Design review of a nanobody against Cupin

The target was Cupin: MIAERMRDLAERDQTDLRTVHHFSAGVYAKQMHLPAGHMAVSHKHAYDHLSILAAGVAVVETDHGKQTYRAPACIEIKAGLNHAITAIEDVTWFCIHATNETDPEKVDRVLIQGD

The starting nanobody, numbered sequentially like the target: EVQLLESGGGEVQPGGSLRLSCAASGFTVSTSQMSWYRQAPGKQREWVSTIFTDGDTRYAESVKGRFTISRDNAKNTLYLQMSSLRAEDTAVYYCAALRLISGPPDSDYSVYSPYWGQGTLVTVKP

Structure prediction before any mutation:
């Protein structure tokens, strides 16, 4: 599994993704910034959603394959799949979700699927 | 403790070949996403190549067909075989491994940042 492949490098620092939360009319866009060389691995999302690669170059990997995207790109992420985003060049990424939740402190919990 | 030790740099004539090595300790190369980056004087560090844990490889356009990334799991070592070297390949080459960064417990992403070696200098003579 993608997440299991990375466990050997266990230690932590916080990379500031400079996350910005945008809420309008039942739509949430999470804006993230991933510097070159970094990788973000998603938890499984409860719902299909769109993502926009607004800047940079990324390799997006699921258990079903890898695809390279160069901005601009719009990518559908299917519910129930982990995905890994490897930034080849500095990436600006938007995850776009339909949700009535508007509290930035709570929104991630309503978007992810439990085990 | 994680360590990455690059070696194999040196001076080479145009058209020549070198093999860079990156000996890893403190983690397993075959279960990690590993990359080579390079930095020429006065320039930003640029991506060269990545080997994914499934063995798939990707290369920067500028090095495709000339460079090959590989690994030796028994020696826990990453390699970059460079051929048809050109003056623009002159740079310090860095081995990189992704390191887990813990996120908040309810974040929908976990972030991995590169852990860098110290670099090995490759100079392609005029």
């Amino acid at each position: 599994m993608i997440a299991e492949r990375m466990r050997d490098l266990a230690e932590r620092d916080q990379t500031d993704l400079r996350t910005v939360h945008h809420f309008s009319a039942g739509v949430y866009a999470k804006q993230m910034h991933l510097p070159a060389g970094h990788m973000a691995v998603s938890h499984k999302h409860a719902y299909d959603h769109l993502s926009i690669l607004a800047a940079g170059v990324a390799v997006v990997e699921t258990d079903h394959g890898k695809q390279t995207y160069r901005a601009p790109a719009c990518i559908e992420i299917k519910a129930g799949l982990n995905h890994a985003i490897t930034a080849i060049e500095d990436v600006t990424w938007f995850c776009i979700h339909a949700t009535n939740e508007t509290d930035p402190e709570k929104v991630d919990r309503v978007l992810i699927q439990g085990d | 403790e994680v360590q990455l030790l690059e070696s194999g740099g040196g001076e080479v004539q145009p058209g020549g070949s070198l093999r860079l090595s990156c000996a890893a300790s403190g983690f397993t190369v075959s279960t990690s996403q590993m990359s080579w980056y390079r930095q020429a004087p006065g320039k930003q560090r640029e991506w060269v190549s990545t080997i994914f844990t499934d063995g798939d490889t990707r290369y920067a356009e500028s090095v495709k067909g000339r460079f090959t990334i590989s690994r030796d799991n028994a020696k826990n070592t990453l390699y970059l075989q460079m051929s048809s070297l050109r003056a623009e390949d002159t740079a310090v080459y860095y081995c990189a491994a992704l390191r887990l960064i813990s996120g908040p417990p309810d974040s929908d992403y976990s972030v991995y940042s590169p852990y860098w070696g110290q670099g090995t200098l490759v100079t392609v003579k005029p």

All structures and binding effects were computed rather than measured.

The first candidate combined S32R in CDR1 with L98V in CDR3. Ser32 had no steady target contact, while Leu98 rested against target Met6, His38 and Met39. The pair was predicted to be binding-neutral. Arg32 found no partner and Val98 only grazed the target, suggesting that leucine's packing was dispensable. The starting design remained the parent sequence, which only improved candidates replaced.

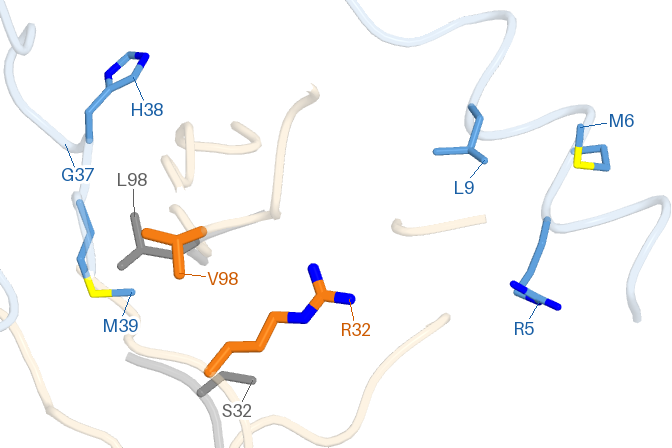
L98V and S32R with target Met6, His38 and Met39, showing old side chains in gray, new ones in orange and target residues in blue. Here and below, any dashes link polar atoms that lie close in one sampled model; the discussion ignores those that don't recur across predictions.

I101V and S110D changed Ile101, which touched target Asp13 and Gln14, and Ser110, which paired backbones with target Val41. The predicted consequence was strengthened binding, and both were kept. Val101 retained Gln14, Asp110 retained the pairing, and binder Ser113 gained a hydrogen bond to target His38. These contacts did not clearly explain the gain.

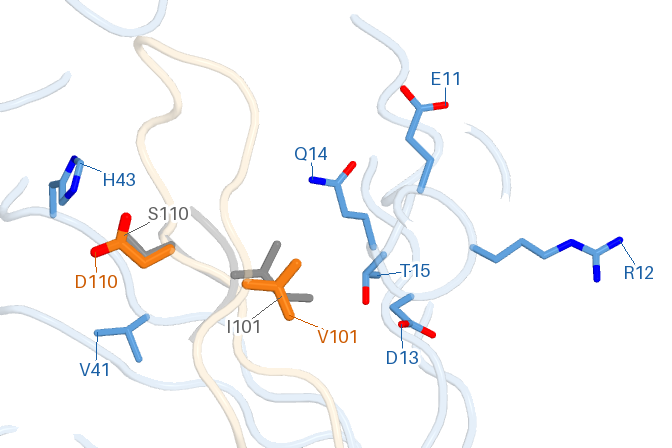
I101V and S110D with target Asp13, Gln14 and Val41.

R58Y, D110Y, V111L and S113A came together. Arg58 and Asp110 bonded to the target backbone, Val111 touched target Thr15 and Leu17, and Ser113 bonded to target Thr15 and His38. The target was expected to find this an essentially unchanged partner. In a shifted pose, Tyr58 reached target Val59, Thr68 and Ile88, and Tyr110 reached target His43, perhaps offsetting serine's lost bonds.

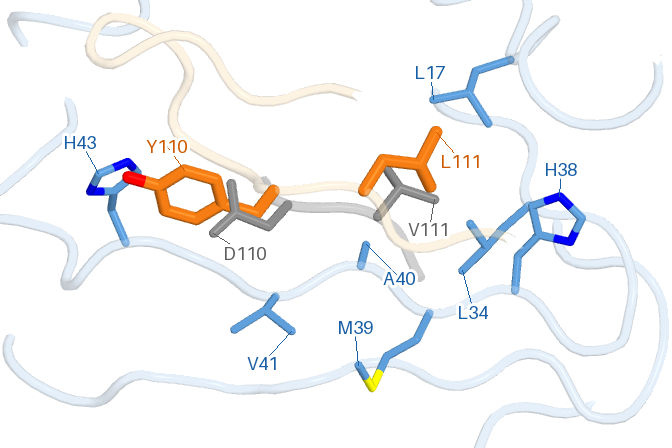
D110Y and V111L with target Leu17, Val41 and His43.

R58E and D108P replaced Arg58, bonded to the backbone of target Lys66, and binder Asp108, which salt-bridged target Lys30 and hydrogen-bonded target His45. Predicted affinity was lower than for the parent sequence. Glu58 hardly reached the target, and Pro108 lacked aspartate's side-chain bonds; either loss could have mattered.

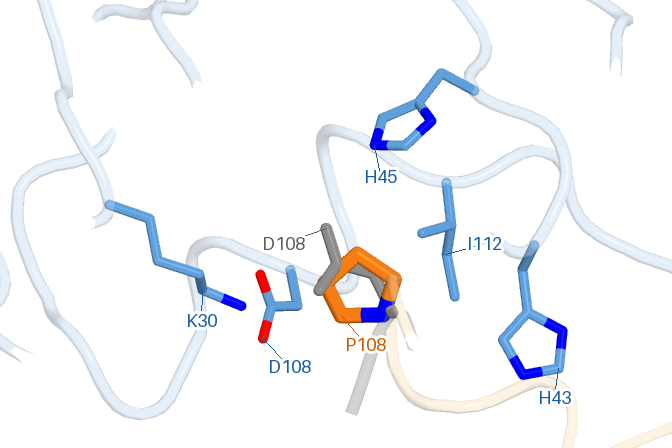
D108P with target Lys30, His43 and His45.

D106W and P114N altered Asp106, salt-bridged to target Arg109, and Pro114, seated against target Gly37 and His38. Computed affinity was classed as compromised. Asn114 bonded to His38, but Trp106 merely brushed the target, probably a poor exchange for a charge pair.

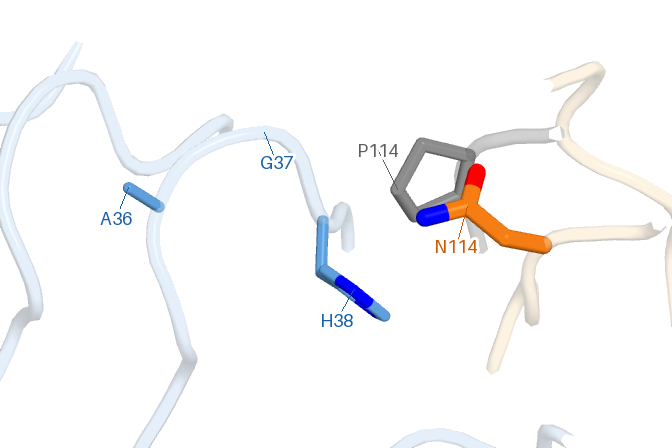
P114N with target Gly37 and His38.

L98N, D106G, D108P and S113A changed residues that contacted target Met39, Arg109, Lys30 and His38, respectively. The set was a predicted loss for binding. Asn98 bonded to the backbone of target Gly37, apparently too little to repay the missing salt bridges to Arg109 and Lys30.

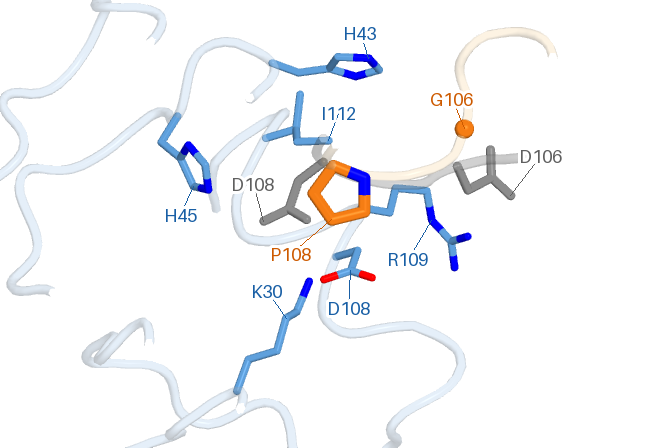
D108P and D106G with target Lys30 and Arg109.

D54W, D108R, Y109N and Y112W followed. The aspartates paired with target Lys66 and Lys30, Tyr109 filled a target pocket including Met32, His83 and Cys95, and Tyr112 lay on target Met39 and Val41. The modelled consequence was greatly weakened binding. No reliable pose emerged, so an underfilled pocket and repulsion from Lys30 were only possible explanations.

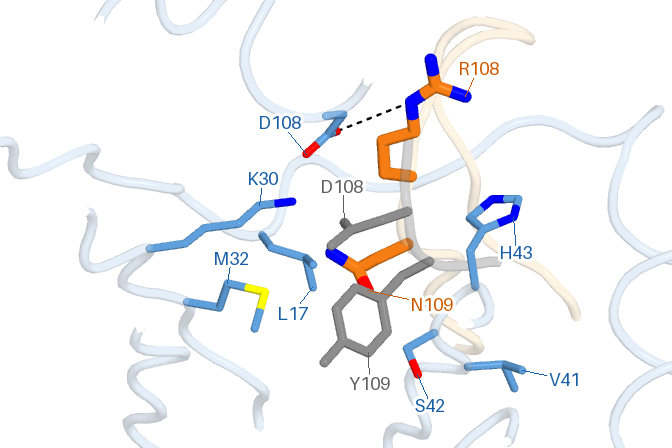
Y109N and D108R with target Lys30, Met32 and Ser42.

R58L and P114A replaced the arginine bonded to target Lys66 and the proline against target Gly37 and His38. With these built in, the nanobody was predicted to be an equally tight partner. Leu58 met target Val59, while Ala114 kept Gly37 and bonded to His38 through its backbone, suggesting some tolerance at both positions.

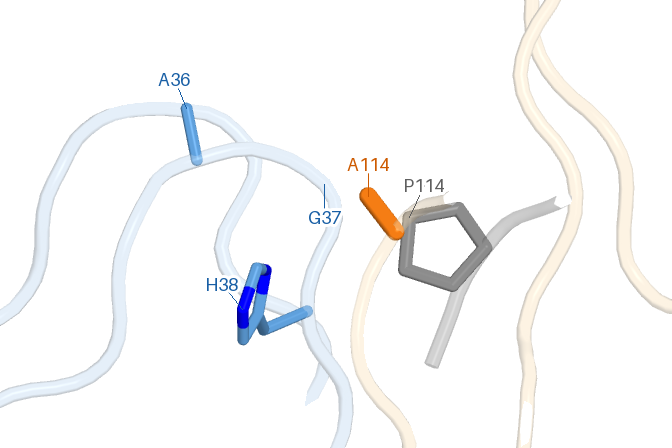
P114A with target Ala36, Gly37 and His38.

F52I, S107N, D110E and S113D were tried together. Phe52 lay against target Val59 and Lys66, Ser107 skimmed target His43, Asp110 paired with target Val41, and Ser113 bonded to target Thr15 and His38. This variant's computed affinity was far below that of the parent sequence. It could not be placed confidently, leaving the cause unresolved.

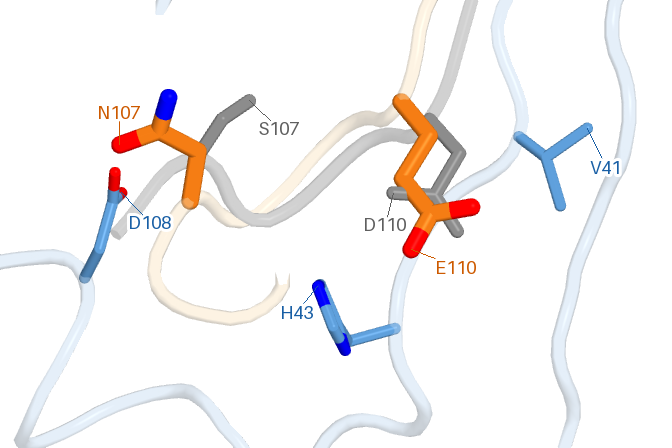
D110E and S107N with target Val41 and His43.

F52W and V111L enlarged Phe52, on target Val59 and Lys66, and Val111, on target Thr15 and Leu17. Predicted affinity fell into the improved class, and both were carried forward. Trp52 kept the same partners, and binder Leu111 kept Leu17. Larger nonpolar side chains may have buried more surface, though neither mutation was tested alone.

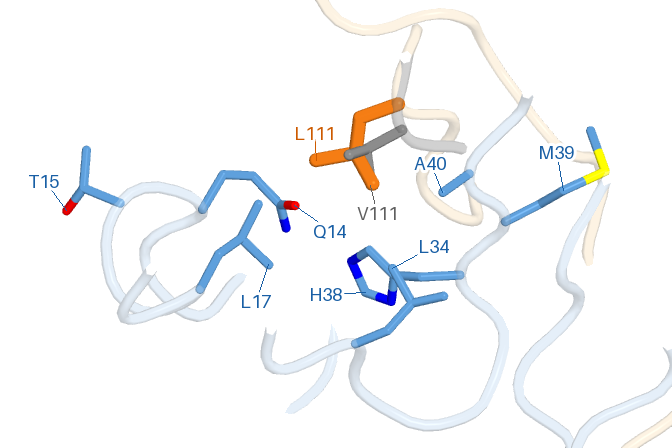
V111L with target Thr15, Leu17 and Ala40.

D106N, Y109H, Y112R and S113N changed the aspartate paired with target Arg109, the pocket tyrosine, the tyrosine on target Met39 and Val41, and a serine grazing target His38. Together they were a large predicted loss for binding. Asn106 lost the salt bridge, Arg112 lost Val41, and His109 reached only target Met32 and Ser42. Histidine was probably too short to reproduce tyrosine's hydrogen bond to target His83.

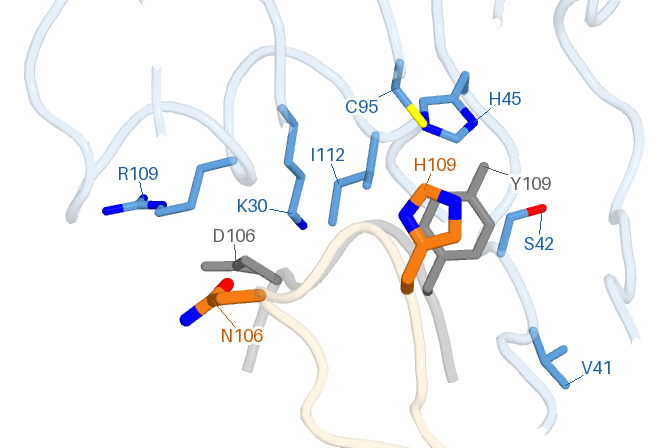
Y109H and D106N with target Ser42, Cys95 and Arg109.

Q33Y, D54Y, L111W and P114H put aromatic rings at positions contacting target Thr86, Lys66, Leu17 and Gly37, respectively. The computed consequence was much weaker binding. Crowding was plausible, but there was no dependable pose to confirm it.

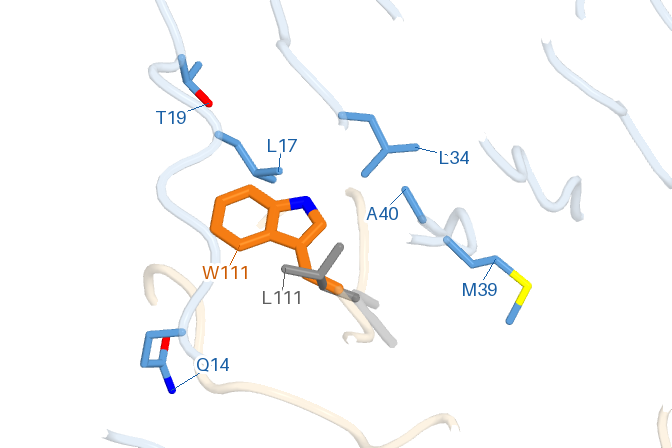
L111W with target Leu17, Leu34 and Met39.

D106G and D108L removed the aspartates bridging to target Arg109 and Lys30. The target was expected to find this candidate a looser partner. Leu108 settled against target Lys30, His45 and Leu111, but Gly106 made only faint contact, and the pose shifted, with binder Tyr109 losing target Ile85 and Cys95. A flexible glycine without the salt bridge may have loosened the loop.

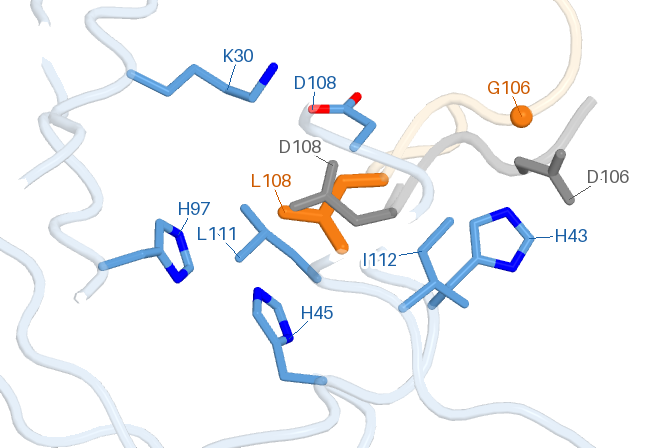
D108L and D106G with target Lys30, His45 and Leu111.

L98I, R99I, S102R and D108L came next. Leu98 touched target Met39, Arg99 and Ser102 had no steady partners, and binder Asp108 bridged to target Lys30 while lying near target Asp108. Predicted affinity was higher than for the parent sequence, and all four were kept. Ile98 retained Met39, Ile99 stayed free, and Arg102 bonded to target His43 and the backbone of target Val41 and Ser42. Leu108 nestled among target Lys30, His45, His97 and Leu111. Arginine's reach and relief of like-charge repulsion probably helped, but their shares could not be separated.

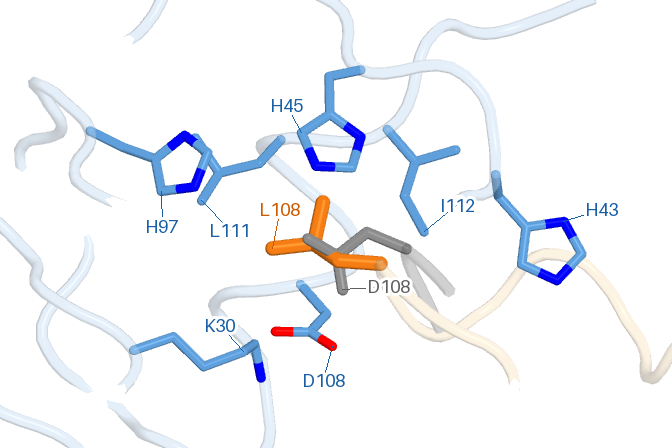
D108L with target Lys30, His97 and Asp108.

R58N, Y109M, S113Q and Y115M replaced Arg58, bonded to target Lys66 and Thr68, Tyr109 in the pocket, Ser113 on target Asp13 and His38, and Tyr115, which skimmed target Arg12. Modelled affinity was classed as compromised. The pose moved and Gln113 bonded to target Thr15, but Asn58 lost arginine's bonds and Met109 touched only target Met32 and Ala40. A flexible chain seemed a poor substitute for the phenol ring.

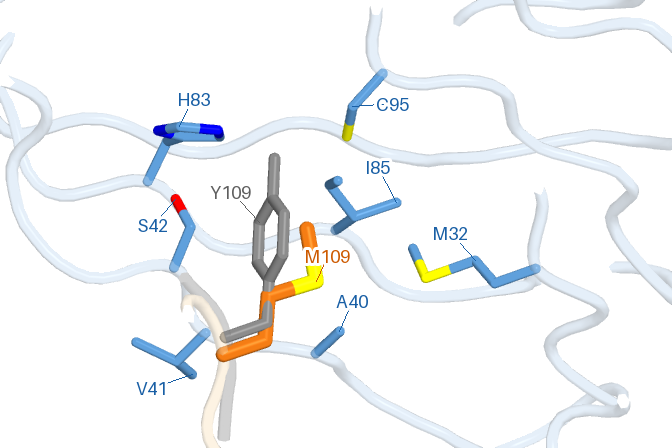
Y109M with target Met32, Ala40 and His83.

I98A and Y109P shrank the isoleucine on target Met39 and the pocket tyrosine. The pair was a large computed loss for binding. Both new residues made only glancing contact in a shifted pose. Proline likely left the pocket empty and may have distorted the loop.

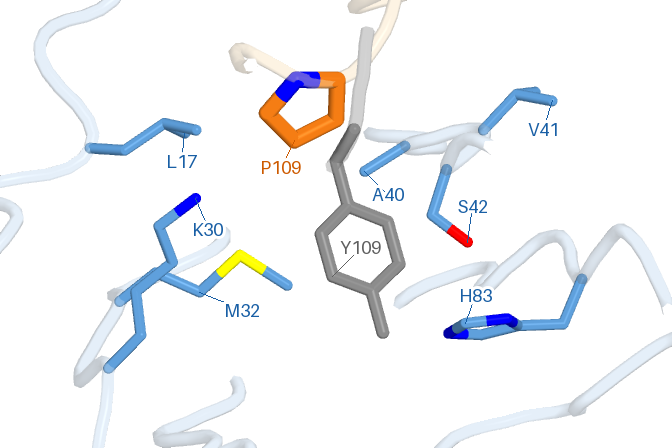
Y109P with target Met32, Ser42 and His83.

Y109S, D110S, S113Y and Y115D changed the pocket tyrosine and residues beside target His43, His38 and Arg12, respectively. The predicted consequence was sharply weakened binding. Asp115 gained a salt bridge to Arg12, but the pose shifted and Ser109 scarcely engaged the target. A peripheral charge pair apparently could not make up for a vacated pocket.

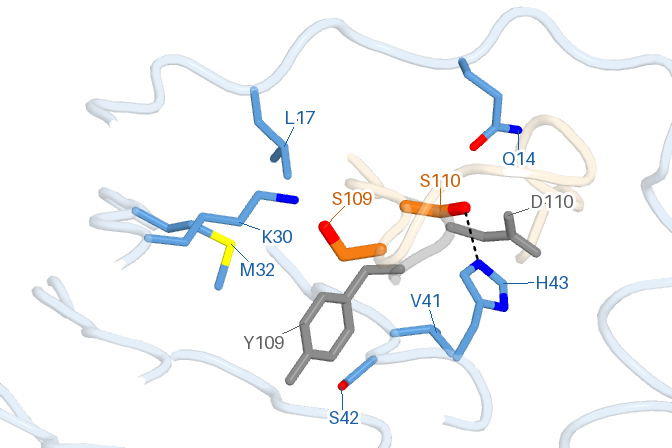
Y109S and D110S with target Met32, Val41 and His43.

P104R and S113A altered Pro104, which brushed target His43, and Ser113, hydrogen-bonded to target His38. So engineered, the nanobody was predicted to be a looser partner. Arg104 reached target Gln14, while Ala113 lost the His38 bond and binder Arg102 lost its bonds to the target backbone. Since S113A had appeared in a neutral candidate, removing the rigid proline may have been the costlier change.

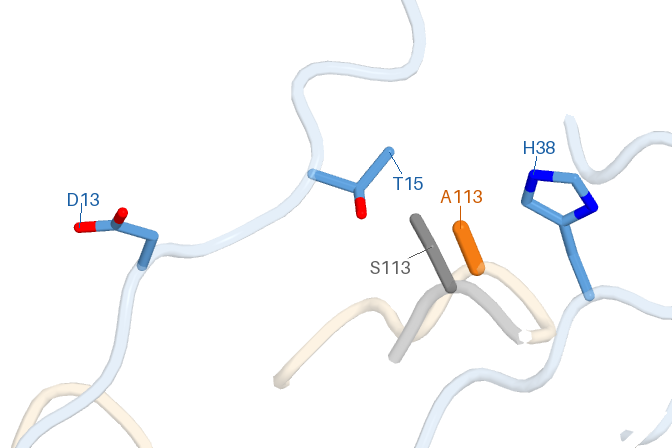
S113A with target Asp13, Thr15 and His38.

The best design carried F52W, L98I, R99I, I101V, S102R, D108L, S110D and V111L, and was predicted to bind far better than the start: EVQLLESGGGEVQPGGSLRLSCAASGFTVSTSQMSWYRQAPGKQREWVSTIWTDGDTRYAESVKGRFTISRDNAKNTLYLQMSSLRAEDTAVYYCAAIILVRGPPDSLYDLYSPYWGQGTLVTVKP

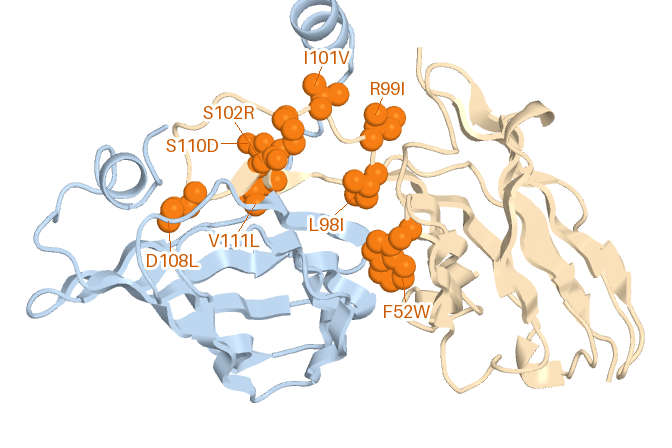
The final complex, with the target pale blue, the binder pale orange and side chains differing from the start as orange spheres.

Overall, the predictions favored a CDR3 with Tyr109 filling the target pocket and bonding to target His83, flanked by binder positions 108, 110 and 112 pairing backbones with target His43, Val41 and Met39. Around that core, they favored leucines at binder positions 108 and 111, a long hydrogen-bond donor at 102, and aspartate at 106 facing target Arg109. In CDR2, they favored a large aromatic at 52, with Asp54 and Asp56 beside target Lys66. Binder positions 58 and 98 accepted several side chains. Although mutations were always tested in groups, the predictions argued against replacing Tyr109 or Asp106, putting proline at 108, or adding several bulky rings at once.